The target was an arsenate reductase from Flavobacteriaceae, possibly a single domain of it.

Target sequence: MIVIYHNPDSKNSNSCLEILETSKHDTQKIKYQDKPLDAIKLQKIINILKISPLEIIRTNEPLWKEKFEHLIKSGVEFTDQEYIEIMIEHQELIERPIVINGQKAVIGKQSKKIFEISS

Starting antibody Fv, numbered sequentially along its heavy (HC) and light (LC) chains: VH: EVQLQESGPSLVKPSQTLSLTCSVTGDSSRGGFWSWIRKFPGNKLEYMGYIDLEGNTVYHPSLKSRISITRDTSKNQHYLQLSSVTTEDTATYYCANLMPSYWGEGTLVTVSA VL: DIVLTQSPATLSVTPGDSVSLSCRASQSVKNYLHWYQQKSHESPRLLIKYVYLQRSGIPSRFSGSGSGTDFTLSINSVETEDFGMYFCQQSLQRVGTFGGGTKLEIK

Predicted starting complex, target first:
């Protein structure tokens, strides 16, 4: 079963849903407004993707630029756990879509890679 | 909307082990990394330690020989064990997240003979 | 350990007054300094993290300033619900320490 965490206001997220529908895989669709990602799940996703937590953060969001970017420039160094806590508190900072199939995952604009994980 | 609730005995005898449970409800998105903090009579707060999302623990140096923080992620519960307690361990015990920014209601534990 | 010294220990004010609460660290904590409020019979709540970042839902009358070793929590026009204990906390160390607190009470 494929799980997609999506933002219905995102063209990338909606394009990803359309591809999954045409592939006819069993798909569980999760809107972030209905079921926010939890910390354990987010940590697992980051581990599957083999990225740092910062790479899943939407750093162009006004909230990030206004509050968190300023702290980083002032010399604050967030740990991985703190980045996760920030994203859990501010779900809009988490890059979507996130598509998971077992131990494989893709995020963001990489909708072409959905075929690599759908097997 | 996350809610934390401490539970356990309110009275413990010296030399025994204090065991507390933190139950997380409401918003399971916060499960996995929790801390324990205690407030002594006289309004002194002490950050006792935490367990991170990967299960690693970090403890206050003065407690390192007596403290154990563990978790059961399937139950959304975290546990504190503090061994060899004395009357100086009498405090209100809180569970909280890592920062902390979310705190439980706290539970008073009295250590007396 | 890094010792945080809060002063004054007690501050008696009339609602509408503006006040400043001090937290001094025994060594630099950079900007890893946070402020908490605890009202009677309540759990502590986070007001401000990293010196100036106000938590969502905290009234704008609370503000923080300082860096390094000297930090201030300011309350502009104290309201009756503001009375209680205020604690600073450093997180430069993984297991951070709290200050001894300042009691804000009605004059």
């Amino acid at each position: 079963m494929i799980v997609i965490y999506h933002n219905p206001d995102s063209k990338n997220s909606n394009s990803c849903l359309e591809i999954l529908e045409t592939s006819k895989h069993d798909t569980q669709k999760i809107k972030y407004q209905d079921k926010p990602l939890d910390a354990i799940k987010l940590q697992k996703i980051i581990n599957i993707l083999k990225i740092s937590p910062l790479e899943i953060i939407r750093t162009n969001e006004p909230l990030w630029k206004e509050k968190f970017e300023h702290l980083i420039k002032s010399g604050v160094e967030f740990t991985d756990q703190e980045y996760i806590e920030i994203m859990i508190e501010h779900q809009e900072l988490i890059e979507r879509p996130i598509v998971i199939n077992g131990q494989k995952a893709v995020i963001g604009k990489q909708s072409k890679k959905i075929f690599e994980i759908s097997s | 909307e996350v809610q934390l609730q401490e539970s356990g005995p309110s009275l413990v005898k010296p030399s025994q082990t204090l065991s507390l449970t933190c139950s997380v409800t409401g918003d399971s998105s916060r499960g996995g990394f929790w801390s324990w903090i205690r407030k002594f009579p006289g309004n002194k707060l002490e950050y006792m330690g935490y367990i991170d999302l990967e299960g690693n623990t970090v403890y206050h140096p003065s407690l390192k020989s007596r403290i154990s923080i563990t978790r059961d992620t399937s139950k959304n519960q975290h546990y504190l064990q503090l061994s060899s307690v004395t009357t100086e361990d009498t405090a209100t015990y809180y569970c909280a997240n890592l920062m902390p920014s979310y705190w439980g209601e706290g539970t008073l534990v009295t250590v007396s003979a | 350990d890094i010792v945080l010294t809060q002063s004054p220990a007690t501050l008696s004010v009339t609602p509408g007054d503006s006040v400043s609460l001090s937290c001094r660290a025994s060594q630099s904590v950079k900007n890893y300094l946070h402020w908490y409020q605890q009202k009677s019979h309540e759990s502590p709540r986070l007001l401000i993290k990293y010196v100036y970042l106000q938590r969502s839902g905290i009234p704008s009358r609370f503000s923080g300033s300082g860096s390094g070793t000297d930090f201030t929590l300011s309350i502009n026009s104290v309201e009756t619900e503001d009375f209680g204990m205020y604690f600073c906390q450093q997180s430069l160390q993984r297991v951070g320490t709290f200050g001894g607190g300042t009691k804000l009470e009605i004059k």

All structures and binding outcomes here were computed, not measured.

Step 1 was HC G32V. In silico, the variant's affinity was on par with that of the starting design, which remained the parent. This CDR-H1 position went from grazing target I40 to grazing target A39, while HC R30 lost its packing on target I88 and HC F33 on target A39. There appeared to be room for valine, but little for it to grip.

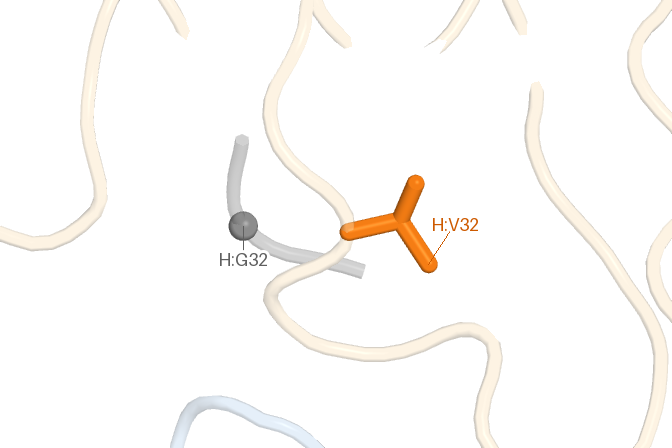
HC G32V, with the old binder laid onto the new pose and no target residue near enough to draw; close-ups show old side chains in gray, new ones in orange and target residues in blue. Each close-up shows one of several predicted models, with close polar atoms joined by dashes; a bond that most other predictions lack is treated as absent in the text.

Step 2, HC F33Y/D52T/L53G/L98I, was predicted to be detrimental to binding. In the parent, HC F33 lay against target A39 and E85, HC D52 against target Q81, and HC L98 only brushed the surface. HC L53, in CDR-H2, covered target A39, I40, Q43, Q81 and I84. The variant could not be placed reliably. Stripping that leucine to glycine was a plausible cause, though untested alone.

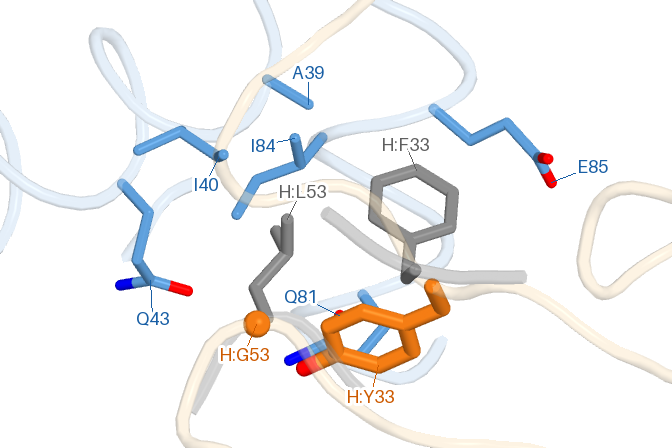
HC L53G and F33Y laid onto the earlier design's pose, with target A39, I40, Q43, Q81, I84 and E85.

In step 3, swapping in HC S28L/R30P and LC N31D/Y32F gave a weaker predicted binder. HC S28 had scarcely reached target D38, but HC R30 had hydrogen-bonded to the backbone of target I88, LC N31 to target S74, and LC Y32 to the backbone of target E77. Proline, aspartate and phenylalanine lack the side-chain donors they replaced, which may have mattered, but the new pose was too uncertain to tell.

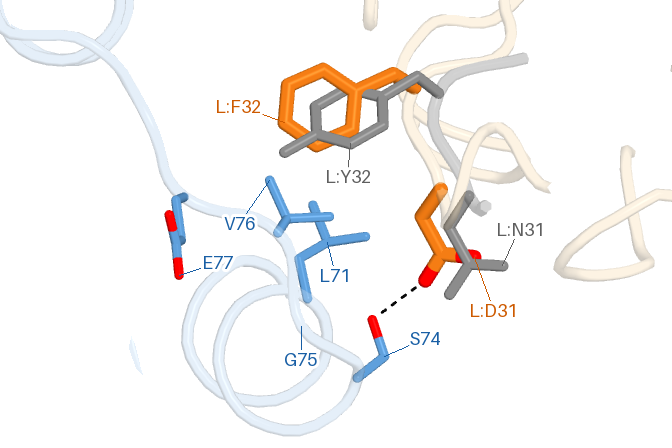
LC Y32F and N31D, with target L71, S74, G75, V76 and E77.

Step 4 introduced HC M99N and LC Y50L/Y52N/L53V, and predicted affinity fell sharply. HC M99 had only skimmed target E85. The CDR-L2 residues had together covered target K67, F68, H70, L71, V76 and F78, with LC Y50 also hydrogen-bonding to target E82. No dependable pose emerged. Shrinking these side chains together probably left a largely hydrophobic patch poorly covered.

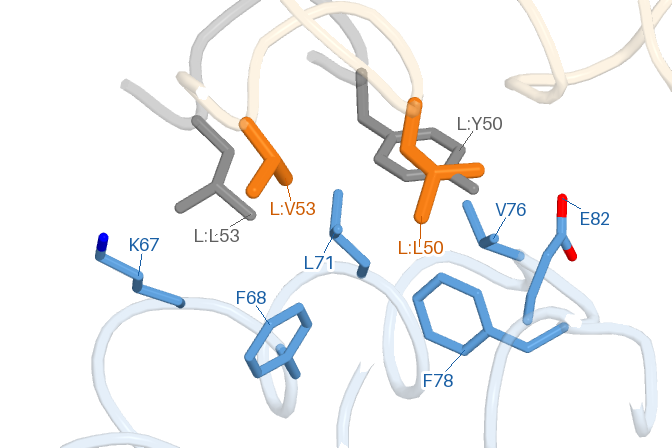
LC Y50L and L53V, with target K67, F68, L71, V76, F78 and E82.

Step 5 was LC N31L, and computed affinity improved over the parent. This CDR-L1 position gave up a hydrogen bond to target S74 and packed against target V76 instead. An exposed hydrogen bond competes with water and often contributes little, so a nonpolar side chain likely suited this edge of the hydrophobic patch better. The variant became the parent.

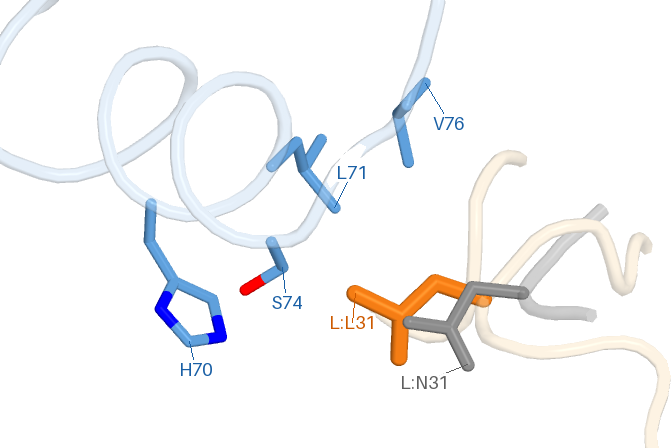
LC N31L, with target H70, L71, S74 and V76.

Applied in step 6, LC Y32R was predicted to benefit binding. The tyrosine had rested on target V76 and hydrogen-bonded to the backbone of target E77. Arginine kept that bond and added a salt bridge to target E82. Nearby, LC Y52 gained a hydrogen bond to target H70 and LC Y50 left target V76. Pairing with the glutamate seemed to outweigh the lost packing, and the mutation was carried forward with LC N31L.

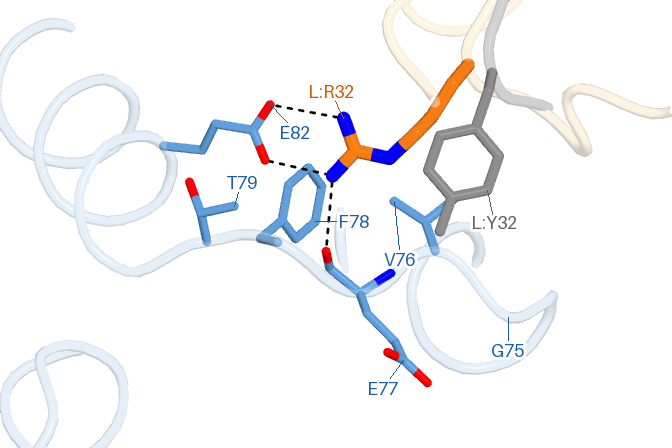
LC Y32R, with target G75, V76, E77, F78, T79 and E82.

Swapping in LC Y50H in step 7 left a weaker binder in the model. Tyrosine had spanned target L71 and F78, whereas histidine kept F78 but traded L71 for V76. The smaller, more polar ring was probably a poorer cover for these nonpolar side chains. The parent was retained.

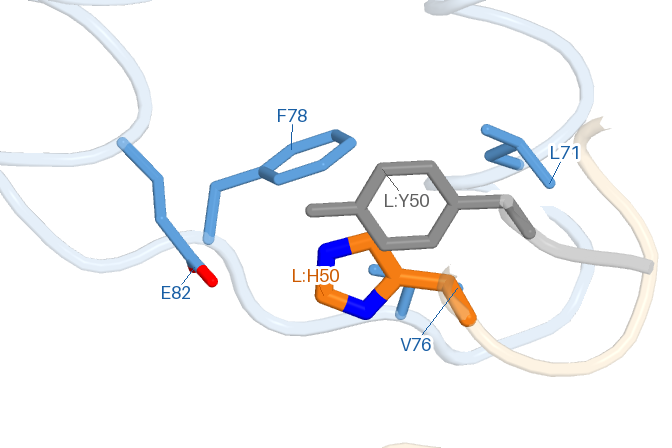
LC Y50H, with target L71, V76, F78 and E82.

With HC S28N/S29W and LC R32K/Y50T in step 8, predicted affinity dropped steeply. HC N28 reached target P36 and the I88 backbone, while HC W29 abandoned the serine's contacts with target D38 and A39 for E85, I88 and E89. LC K32 preserved the arginine's bonds, but LC T50 exchanged target F78 for V76. LC K49 also lost its salt bridge to target E89, LC L31 its packing on target L71, and LC Y52 its bond to target H70. The light-chain losses may have outweighed the heavy-chain gains, though no single mutation could be blamed.

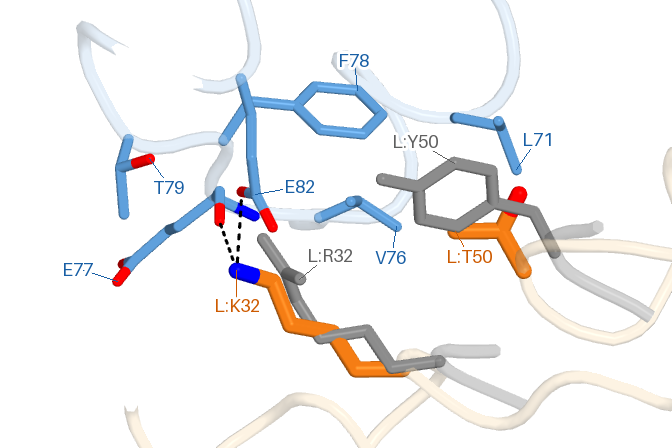
LC R32K and Y50T, with target L71, V76, E77, F78, T79 and E82.

Step 9 tested HC S29R/G31T/L98K/M99H, whose computed affinity matched the parent's. HC R29 and H99 made no lasting contact, and HC T31 and K98 only grazed the target, the latter replacing leucine's packing on target Q81. HC R30 took over the old serine's contacts with target D38 and A39, perhaps compensating. The added positive charges formed no salt bridges despite the acidic residues nearby, and the parent stayed.

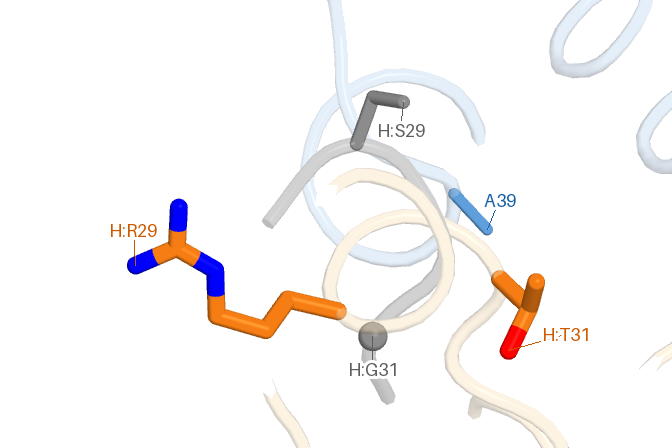
HC S29R and G31T, with the old binder laid onto the new pose and target A39 drawn.

Step 10, LC Y52R, was predicted to harm binding. Arginine kept the tyrosine's hydrogen bond and packing with target H70 but not its contact with target L71, which LC L31 also lost. A new salt bridge between HC R30 and target D38 did not make up the difference. A flat ring likely covered the target's leucine better than a flexible, charged chain.

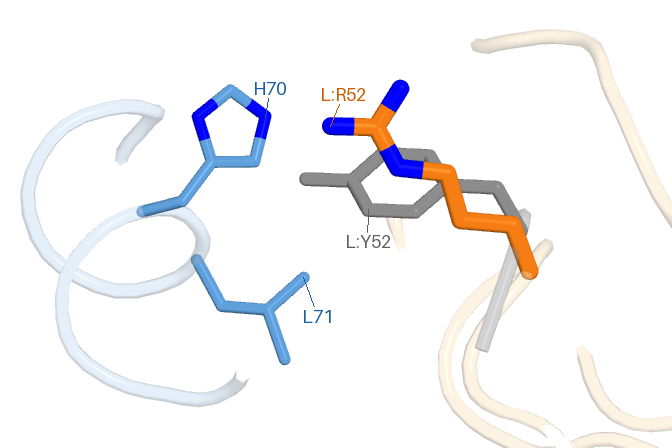
LC Y52R, with target H70 and L71.

In step 11, substituting HC F33I produced a weaker predicted binder. Phenylalanine had packed on target E85. Isoleucine settled on target Q81 instead, and HC D52 lost its own contact there. In this parent, the shorter, branched side chain seemed to exchange a useful contact for one its neighbor already supplied.

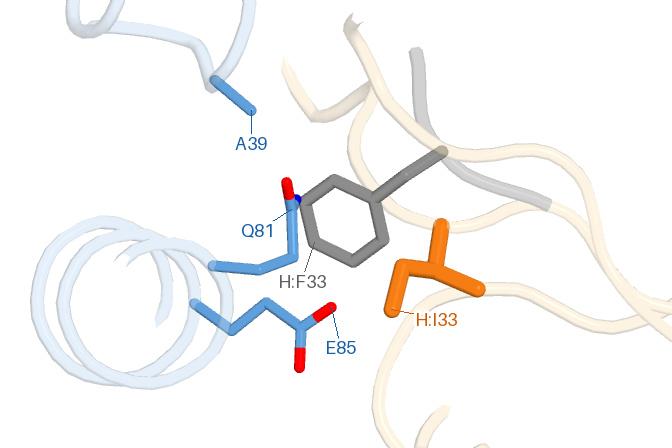
HC F33I, with target A39, Q81 and E85.

Step 12 modified CDR-H3 through HC N97H, and modelled affinity fell. Asparagine had hydrogen-bonded to target E85, while histidine held no consistent contact. The bulkier ring presumably could not present a donor to the carboxylate as the small amide had.

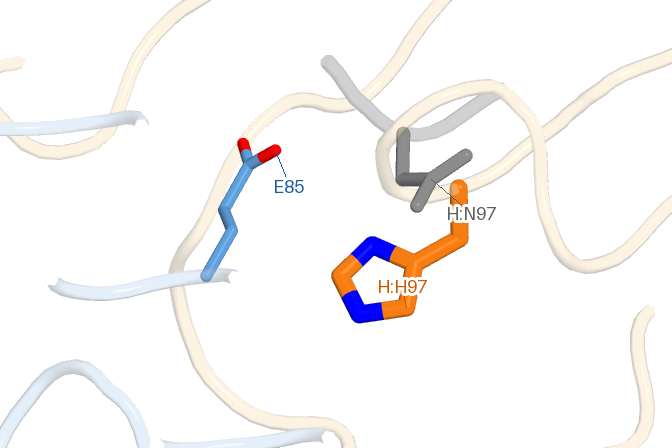
HC N97H, with target E85.

Step 13 was HC D52Y, and in silico affinity declined relative to the parent. Both residues packed on target Q81, so the larger ring found no new partner. HC F33 joined it there, and LC L31 came off target L71. That loss had also occurred without penalty in step 9, so the contacts offered no clear explanation.

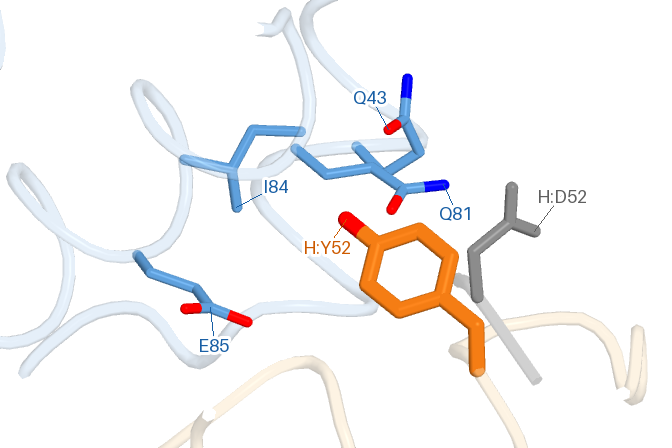
HC D52Y, with target Q43, Q81, I84 and E85.

HC S29Y, in step 14, was predicted to be neutral and was not adopted. Serine had packed on target D38 and made a backbone-to-backbone hydrogen bond with target A39, whereas tyrosine merely brushed D38. Meanwhile the HC G32 backbone bonded to target E85 and HC F33 reached target Q81. As in step 9, CDR-H1 seemed able to replace one contact with another.

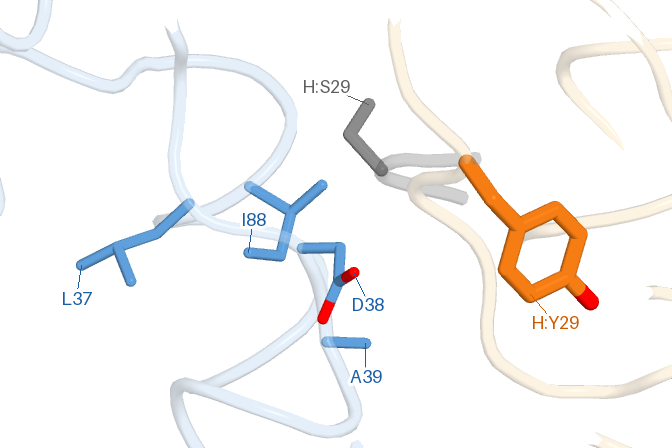
HC S29Y, with target L37, D38, A39 and I88.

Swapping in LC K30Y in step 15 gave a much weaker predicted binder. The lysine had only skirted target G75, and tyrosine made no persistent contact, so direct interactions did not account for the drop. Loss of positive charge near an acidic surface, or a change in CDR-L1 shape, remained possibilities.

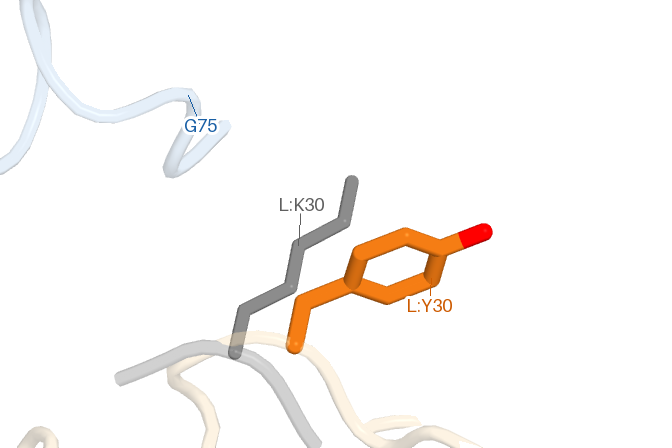
LC K30Y, with target G75.

Through HC F33I/E54D/P100L and LC L53I in step 16, predicted affinity rose. HC I33 stayed on target E85 this time, HC D54 hydrogen-bonded to target Q81 where glutamate had leaned on target Q43, and HC position 100 remained out of contact. LC I53 kept target K67 and F68 but released L71. LC Y52 moved its hydrogen bond from target H70 to the K67 backbone, and HC R30 gained a backbone bond to target A39. No mutation could be credited individually, and since HC F33I alone had been unfavorable, its effect may have depended on context. The whole set entered the parent.

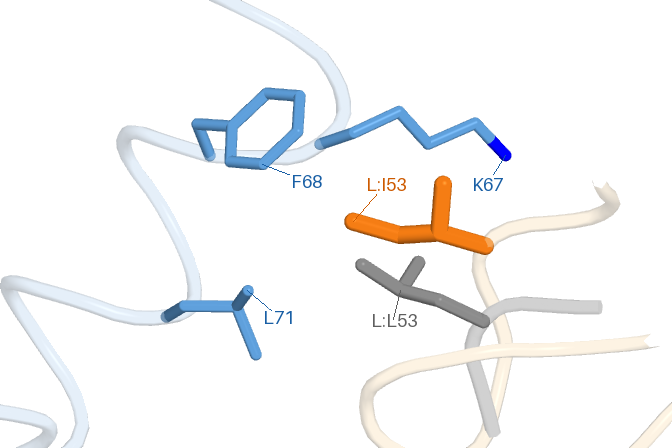
LC L53I, with target K67, F68 and L71.

Step 17 was LC G96Y, and computed affinity slipped below the parent's. Neither residue at this CDR-L3 position engaged the target, and the only new contact was between HC I33 and target Q81. The cause was not evident, although replacing glycine with a large ring can disturb a loop or the pairing of the chains.

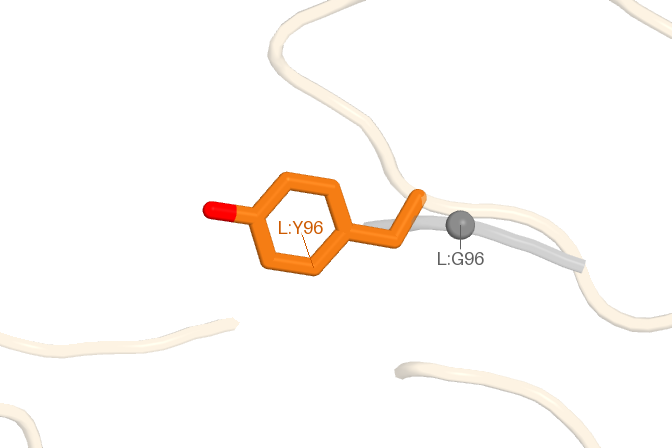
LC G96Y, with no target residue near enough to draw.

Applied in step 18, HC S29A/G32L/I33V with LC Y52S was predicted to be detrimental. HC position 29 stayed clear of the target. HC L32 packed on target E85 and I88, and HC V33 shifted to target Q81 while taking over the glycine's backbone bond to E85. LC S52, however, lost all the tyrosine's contacts with target K67, H70 and L71. HC L53 and D54 lost their hydrogen bonds to target Q81, and HC L53 left target I84. These losses probably outweighed the gains, though the mutations were not separated.

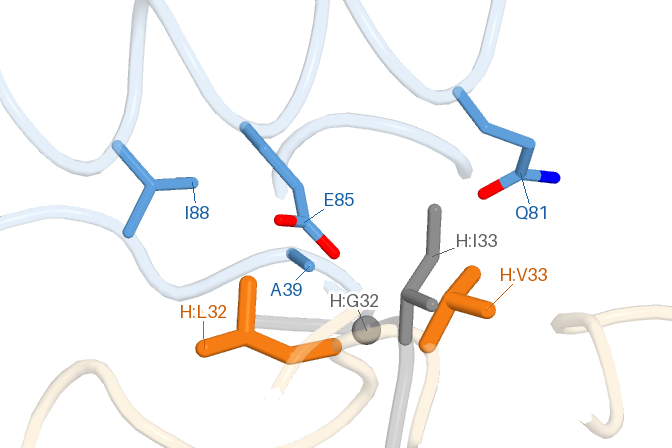
HC G32L and I33V, with target A39, Q81, E85 and I88.

The best design was the step 16 variant, carrying HC F33I/E54D/P100L and LC N31L/Y32R/L53I. It had a confidently modelled interface and was predicted to bind far better than the starting design.

Final sequence: VH: EVQLQESGPSLVKPSQTLSLTCSVTGDSSRGGIWSWIRKFPGNKLEYMGYIDLDGNTVYHPSLKSRISITRDTSKNQHYLQLSSVTTEDTATYYCANLMLSYWGEGTLVTVSA VL: DIVLTQSPATLSVTPGDSVSLSCRASQSVKLRLHWYQQKSHESPRLLIKYVYIQRSGIPSRFSGSGSGTDFTLSINSVETEDFGMYFCQQSLQRVGTFGGGTKLEIK

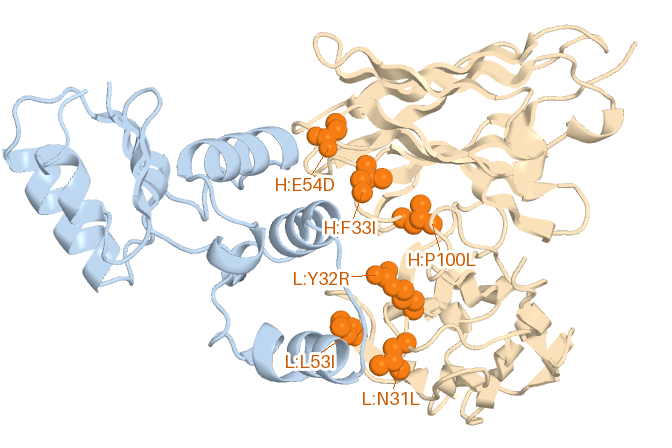
The final complex, with the target in pale blue, the binder in pale orange and side chains that differ from the start as orange spheres.

Overall, the predictions favored nonpolar cover for the target patch around F68, L71, V76 and F78. That meant tyrosines at LC 50 and 52, leucine at LC 31, and leucine or isoleucine at LC 53. They also favored positive charges placed to pair with specific glutamates, namely LC R32 with target E82 and framework LC K49 with target E89.

On the heavy chain, the favored arrangement had HC L53 against target A39, I40, Q81 and I84, with aspartates at HC 52 and 54 beside target Q81. HC I33, L98 and M99 packed around target E85, and the backbones of HC R30 and G32 bonded to target A39 and E85, respectively. HC 29 tolerated large side chains without benefiting from them.

The predictions argued against smaller or more polar replacements for the CDR-L2 tyrosines, histidine in place of HC N97, and tyrosine at HC 52, LC 30 or LC 96. The last two showed that positions with little or no target contact were not necessarily free to change.